# A minibinder at the strand edge of an FeS cluster biogenesis protein

The target is an FeS cluster biogenesis domain-containing protein from Gammaproteobacteria. Its site combines the edge of a β-strand with the neighbouring N-terminal segment. The starting design, a 72-residue minibinder, pairs its second strand with that edge and lays its helix against the N-terminal segment.

Target sequence: MSLVVTAEAVDHLKSALERNSDAAAIRLGVKTSGCSGYAYVVDYAQRPTEADIQIEIDGLKILIDPISESLLAGTKVDLKIEGVNRTLCFDNPNVVSECGCGESFAVGASVPL

Starting binder sequence: HPPDDEIVRLDVRVRGRDPDGREVTVRIRVPRVSRRRARRYIAFAIRLIREQLGGPGTIDLDVRIRRLRRPQ

Predicted complex (target, then binder):
């Protein structure tokens, strides 16, 4: 897997978990979009499933469903800072998405599996 | 030596230290993975720790691989 999460994105996600006492991890995924593509999914999670891939980066726990793993390949998760605004950005060079990126979601991916 | 398509459980732990003494850690746990893909996850863990270090540093790598028996 070639997923990249920048140090800035790690710190942002750790802060988000601290503000949400009901969550212990971030779930990263990809779902099909009604715009003929894929969208990134970022959810809070309490517990991993038995099938989850678990990635811990400097205390941040990330859970990935095995189905989403290949679709996340080549994705860079970064933090965009504009003044006081901090927004997660997802950049995947394989993307030919028909759906626009949102601040927390965003981008369909071309899927060569 | 074991075949590349044998299914294993992988637990990779990487500790990185920069010259200033800052420590970062990465851990990747994969419940079911082929040995071929396990090697790719080890390389992935190294890339993740280098991204977090952002520069020169040393790393310690601990790889634990356990063969899976057929589930009962």
């Amino acid at each position: 897997m070639s997923l990249v999460v920048t140090a800035e994105a790690v710190d942002h996600l750790k802060s988000a978990l601290e503000r949400n006492s009901d969550a212990a991890a971030i779930r990263l995924g990809v779902k099909t979009s009604g715009c003929s593509g894929y969208a990134y999914v970022v959810d809070y999670a309490q517990r991993p499933t038995e099938a989850d891939i678990q990635i811990e980066i400097d205390g941040l726990k990330i859970l990935i469903d095995p189905i989403s793993e290949s679709l996340l390949a080549g994705t860079k998760v970064d933090l965009k800072i504009e003044g006081v605004n901090r927004t997660l950005c997802f950049d995947n060079p394989n993307v030919v998405s028909e759906c626009g990126c949102g601040e927390s979601f965003a981008v369909g991916a071309s899927v060569p599996l | 030596h074991p075949p590349d398509d044998e299914i294993v459980r992988l637990d990779v732990r990487v500790r990185g230290r920069d010259p200033d003494g800052r420590e970062v850690t990465v851990r990747i746990r994969v419940p079911r993975v082929s040995r071929r893909r396990a090697r790719r996850y080890i390389a992935f863990a190294i890339r993740l720790i280098r991204e977090q270090l952002g520069g020169p540093g040393t790393i310690d790598l601990d790889v634990r691989i356990r063969r899976l028996r057929r589930p009962q």

All structures and binding outcomes here come from computation rather than experiment. Each variant is made from, and compared with, the best design so far, called the parent.

## The paired strand and its surroundings

Binder V24, on the pairing strand, rests against target D58. Following V24→A, the target is predicted to be bound about as well as by the parent. Alanine only grazes D58, but binder T25 gains hydrogen bonding to that residue, which may offset the lost packing. The parent is retained.

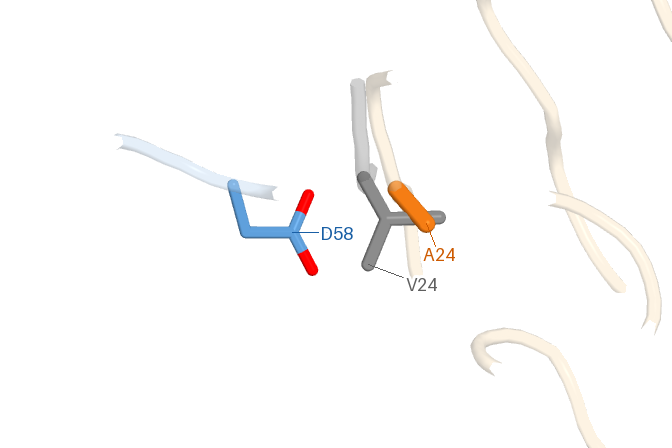
V24→A beside target D58, with the old side chain gray, the new one orange and the target blue. Dashes in these pictures mark polar contacts in a single prediction; the discussion ignores those that don't recur across predictions.

Binder T58 lies on the third strand and has no steady contact with the target. When T58→D is put into the binder, predicted affinity rises. The aspartate makes no steady contact either, so contacts do not explain the gain. This variant becomes the parent.

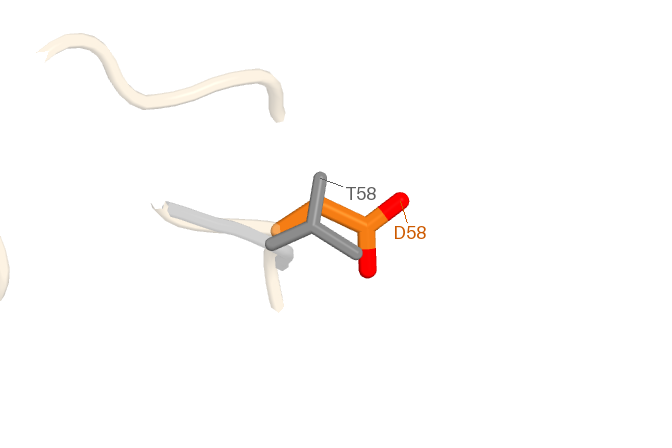
T58→D, with no target residue close enough to draw.

V26→I/V33→A alters a binder strand residue that packs against target I57 and a loop residue with no regular partner. With this pair, modelled binding is essentially unaffected. Isoleucine keeps the I57 contact and alanine makes none, suggesting that either β-branched side chain serves at position 26. Neither mutation is kept.

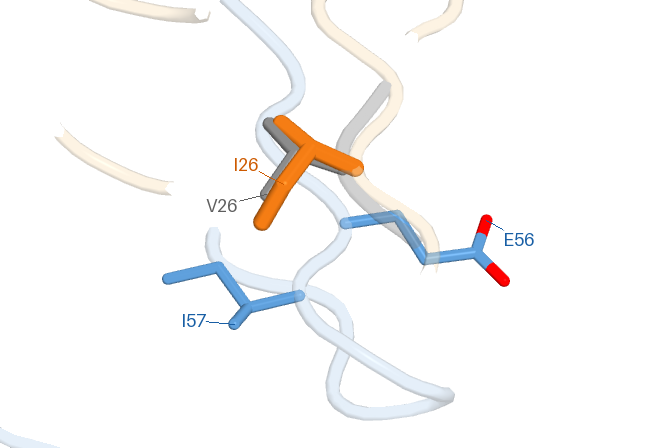
V26→I beside target E56 and I57.

Binder V24, still against target D58, is mutated again, now with T58→D present. Edited by V24→A, the binder is expected to bind about as strongly as before. Side-chain contact again fades while binder T25 gains a backbone hydrogen bond to target D58, so the valine appears dispensable. The parent stands.

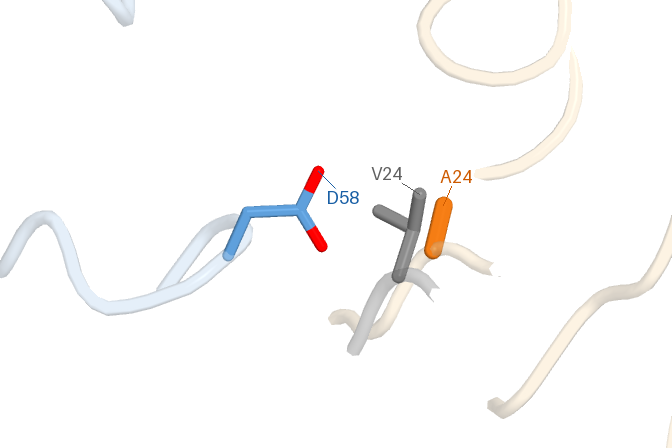
V24→A next to target D58.

I28→H/F44→I changes both binder residues that meet target I55: I28 on the strand and F44 on the helix, which also covers target M1 and L3. For this variant, binding is expected to decrease sharply relative to the parent. The binder can no longer be placed reliably on the target, and the pair is dropped. Polar histidine may suit the hydrophobic patch poorly, but the two effects cannot be separated.

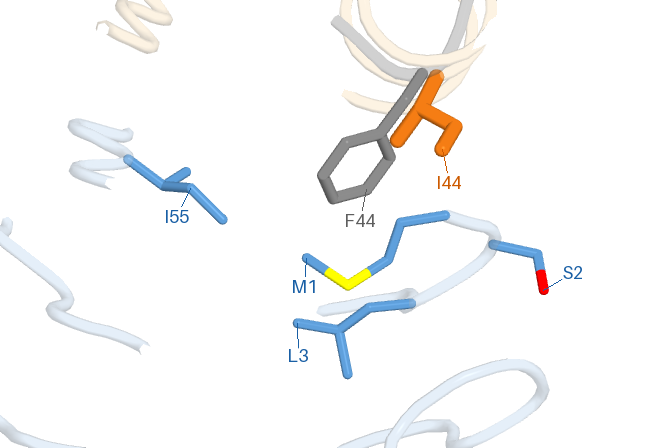
F44→I, laid onto the parent's pose, with target M1, S2, L3 and I55.

Binder V26, which leans on target I57, is next changed alone. Following V26→I, the target should be held about as well as by the parent, according to the prediction. The I57 contact persists, and the extra carbon apparently adds little. Valine stays.

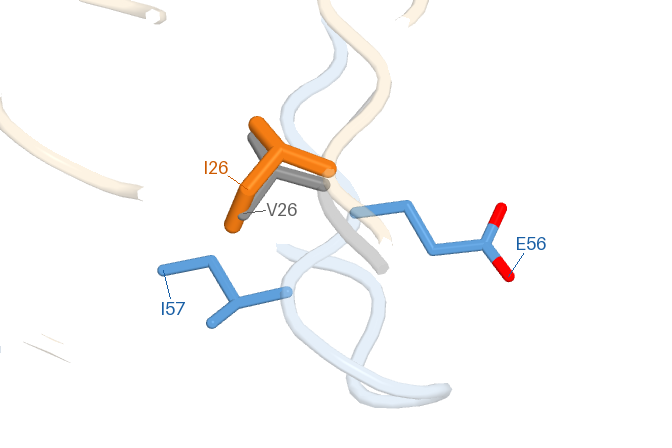
V26→I with target E56 and I57.

## The helix face

Binder Q52 hydrogen-bonds to the backbone of target V5 and packs against target A7 and I57. When Q52→W is introduced, computed affinity falls steeply. Tryptophan touches target A7, V10, I57 and D58 but lacks the hydrogen bond. Binder V26 also loses target I57, and binder E51 loses target V4 and T6. The large, rigid ring probably wedges these neighbouring contacts apart, and it is not adopted.

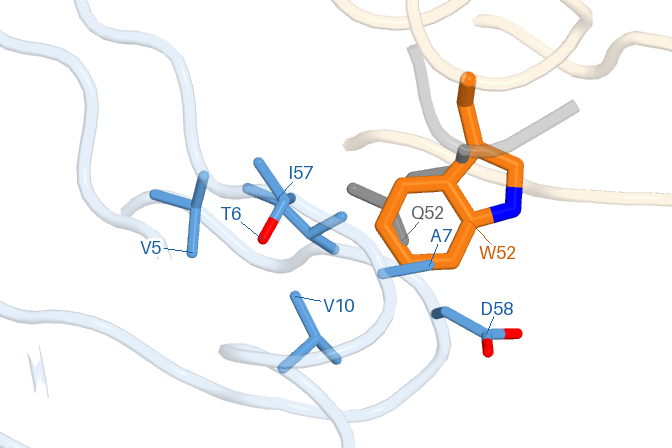
Q52→W among target V5, T6, A7, V10, I57 and D58.

Binder R47 hydrogen-bonds to the backbone of target M1, while binder E51 lies over target V4 and T6. With R47→K/E51→L, predicted binding suffers badly. Lysine finds no lasting contact, leucine only brushes target V4, V5 and T6, and binder Q52 loses its hydrogen bond to V5. The helix seems to loosen along the N-terminal segment, though neither mutation can be blamed alone. Both are discarded.

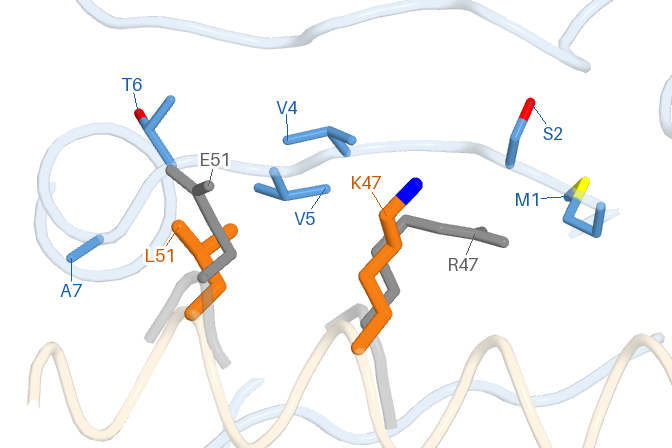
R47→K/E51→L with target M1, S2, V4, V5, T6 and A7.

V24→Y/F44→V replaces the binder valine at target D58 and the phenylalanine over target M1, L3 and I55. So edited, the binder is predicted to bind about as strongly as the parent, which is retained. Tyrosine skims D58, and valine lightly touches target M1, S2 and L3. Binder R47 and L48 gain packing against target V4, while binder Q52 loses its hydrogen bond to target V5. These gains and losses plausibly cancel.

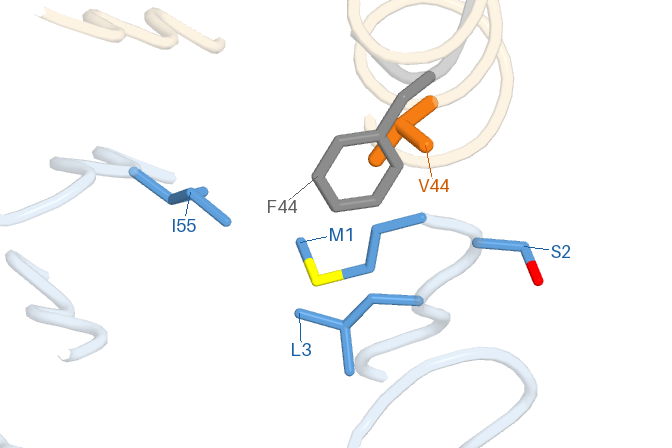
F44→V with target M1, S2, L3 and I55.

## The scaffold behind the interface

Binder G57, in a loop, and binder I65, on the third strand, have no steady target contacts. Once G57→A/I65→M is made, binding is expected to increase relative to the parent. Neither new residue engages the target, so contacts leave the result unexplained. An effect on the binder's own fold is possible, from either mutation or both. The pair is carried forward.

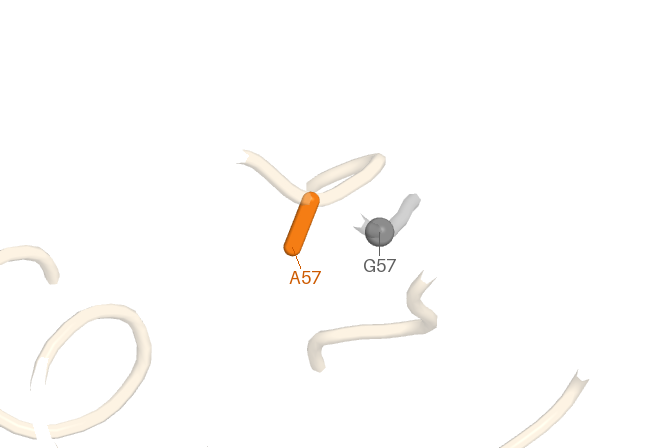
G57→A, with no target residue near enough to be shown.

## Around the target's N-terminal segment

Binder F44 still covers target M1, L3 and I55. Following F44→N, the target is predicted to be bound better than by the parent. Asparagine gives up I55, packs against target M1, S2 and L3, and hydrogen-bonds to the L3 backbone. Binder R47 and L48 also gain contact with target V4. A smaller side chain probably lets this segment settle against the helix, as valine seemed to, while the amide adds a bond that valine cannot make. This variant becomes the parent.

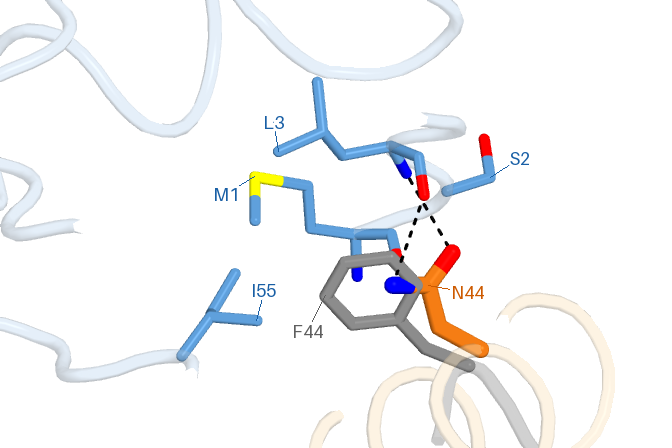
F44→N with target M1, S2, L3 and I55.

Binder I28 sits against target I55, and binder L48 against target V4 and I57. When I28→A/L48→F is put in, predicted affinity drops sharply. No dependable bound arrangement emerges, and the pair is rejected. Alanine may leave a cavity, or phenylalanine may crowd its neighbours. Both variants that replace I28 lose a reliable pose, which points to that residue without isolating it.

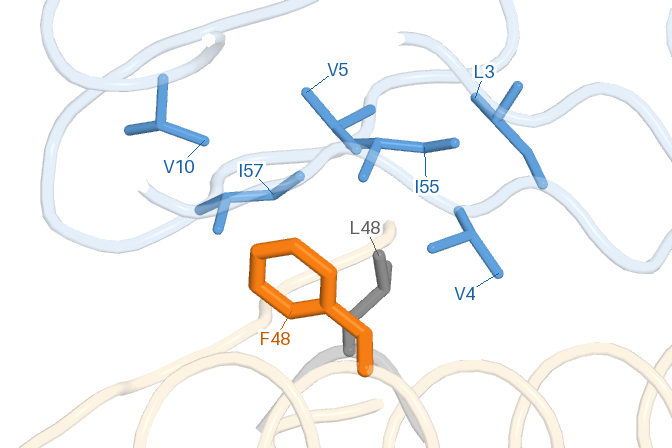
L48→F, laid onto the parent's pose, with target L3, V4, V5, V10, I55 and I57.

Binder N44 touches the target's first three residues and bonds to the backbone of target L3. In the case of N44→R, modelled binding suffers. Arginine still touches L3, bonds instead to the backbone of target M1 and forms a salt bridge with target E69, but binder R47 loses target V4. The long side chain likely disturbs a close fit that the salt bridge cannot make up for. Asparagine stays.

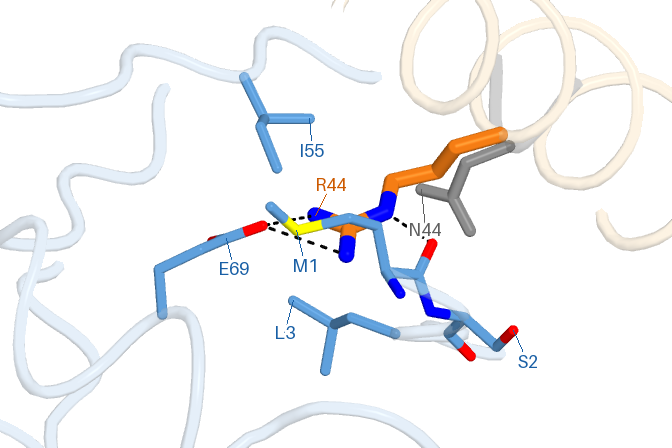
N44→R with target M1, S2, L3, I55 and E69.

Binder R47 now rests on target V4. If the binder is edited by R47→E, it is expected to bind about as strongly. Glutamate keeps the V4 contact despite the reversed charge, suggesting that the aliphatic stem of the side chain does the work. The parent is unchanged.

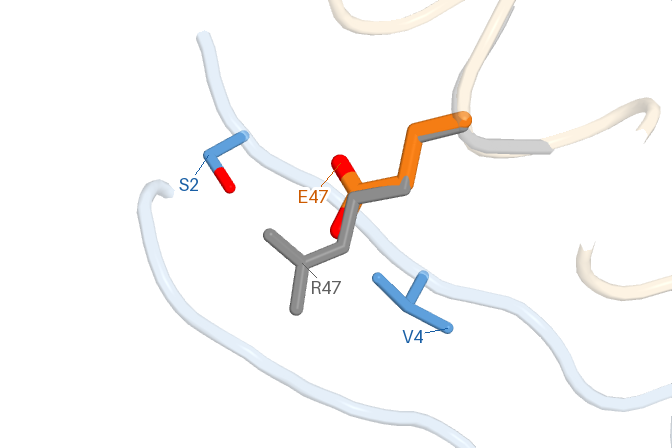
R47→E beside target S2 and V4.

N44→F/L53→A replaces the binder asparagine bonded to target L3 and shortens a helix leucine that has no steady target contact. With this variant, binding is expected to fall far below that of the parent. Phenylalanine regains target I55 but loses target S2 and the L3 hydrogen bond, while alanine makes no steady contact. Binder R47 returns to the backbone of target M1, binder R47 and L48 both leave target V4, and binder V24 leaves target D58. Undoing F44→N probably explains part of the loss, and L53 may support the binder's fold. Neither mutation is kept.

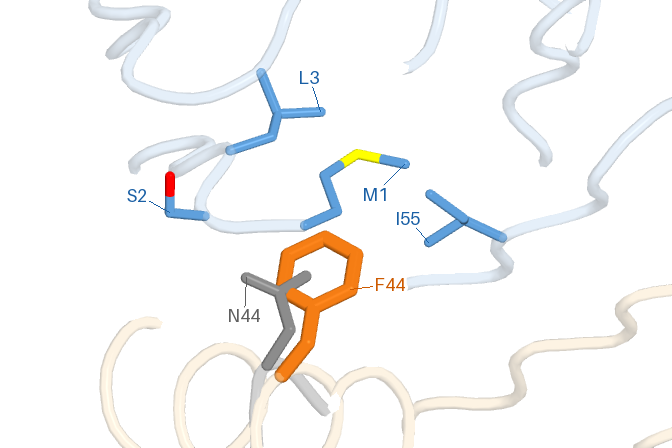
N44→F with target M1, S2, L3 and I55.

Binder T25 pairs backbone to backbone with target D58, and binder Q52 bonds to the backbone of target V5 while touching target A7 and I57. Following T25→H/Q52→M, the target is predicted to be bound about as well as by the parent, which stands. Histidine preserves the main-chain pairing. Methionine trades the hydrogen bond for wider packing over target A7, V10, I57 and D58. Tryptophan reaches the same residues, so methionine's slimmer, flexible chain may be what spares the neighbouring contacts.

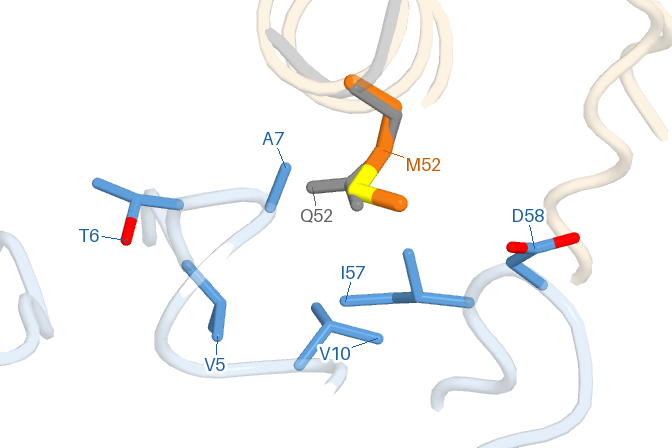
Q52→M among target V5, T6, A7, V10, I57 and D58.

## The whole interface

The best design carries F44→N/G57→A/T58→D/I65→M. It is predicted to bind far better than the starting design, and its interface is modelled with confidence.

Final binder sequence: HPPDDEIVRLDVRVRGRDPDGREVTVRIRVPRVSRRRARRYIANAIRLIREQLGGPADIDLDVRMRRLRRPQ

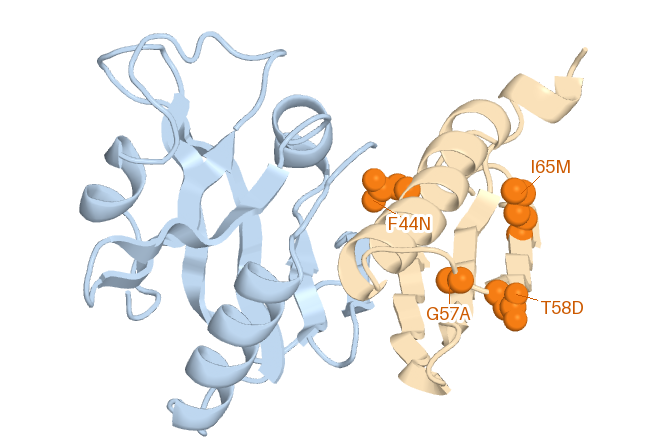
The final complex, with the target pale blue, the binder pale orange and side chains that differ from the start as orange spheres.

The predictions favor a binder strand whose positions 25, 27 and 29 pair through the backbone with target D58, E56 and Q54. Alongside them, branched hydrophobic side chains at 26, 28 and 30 cover target I57, I55 and I53. Binder R37 and Y41 engage target E69, though no variant tests them.

On the helix, the predictions favor a compact amide at 44 that bonds to the target L3 backbone, with L48 and E51 retained around target V4. Position 52 suits glutamine, and apparently also a flexible methionine. Position 47 accepts either charge in the N44 background, and position 24 is tolerant. The mutations away from the contact surface are worth keeping, although their predicted benefit is unexplained.

The changes to avoid are a bulky ring at 52 and a large side chain in place of N44. Replacing I28, enlarging L48, shortening L53 or putting leucine at 51 also looks risky, though that evidence comes only from paired mutations.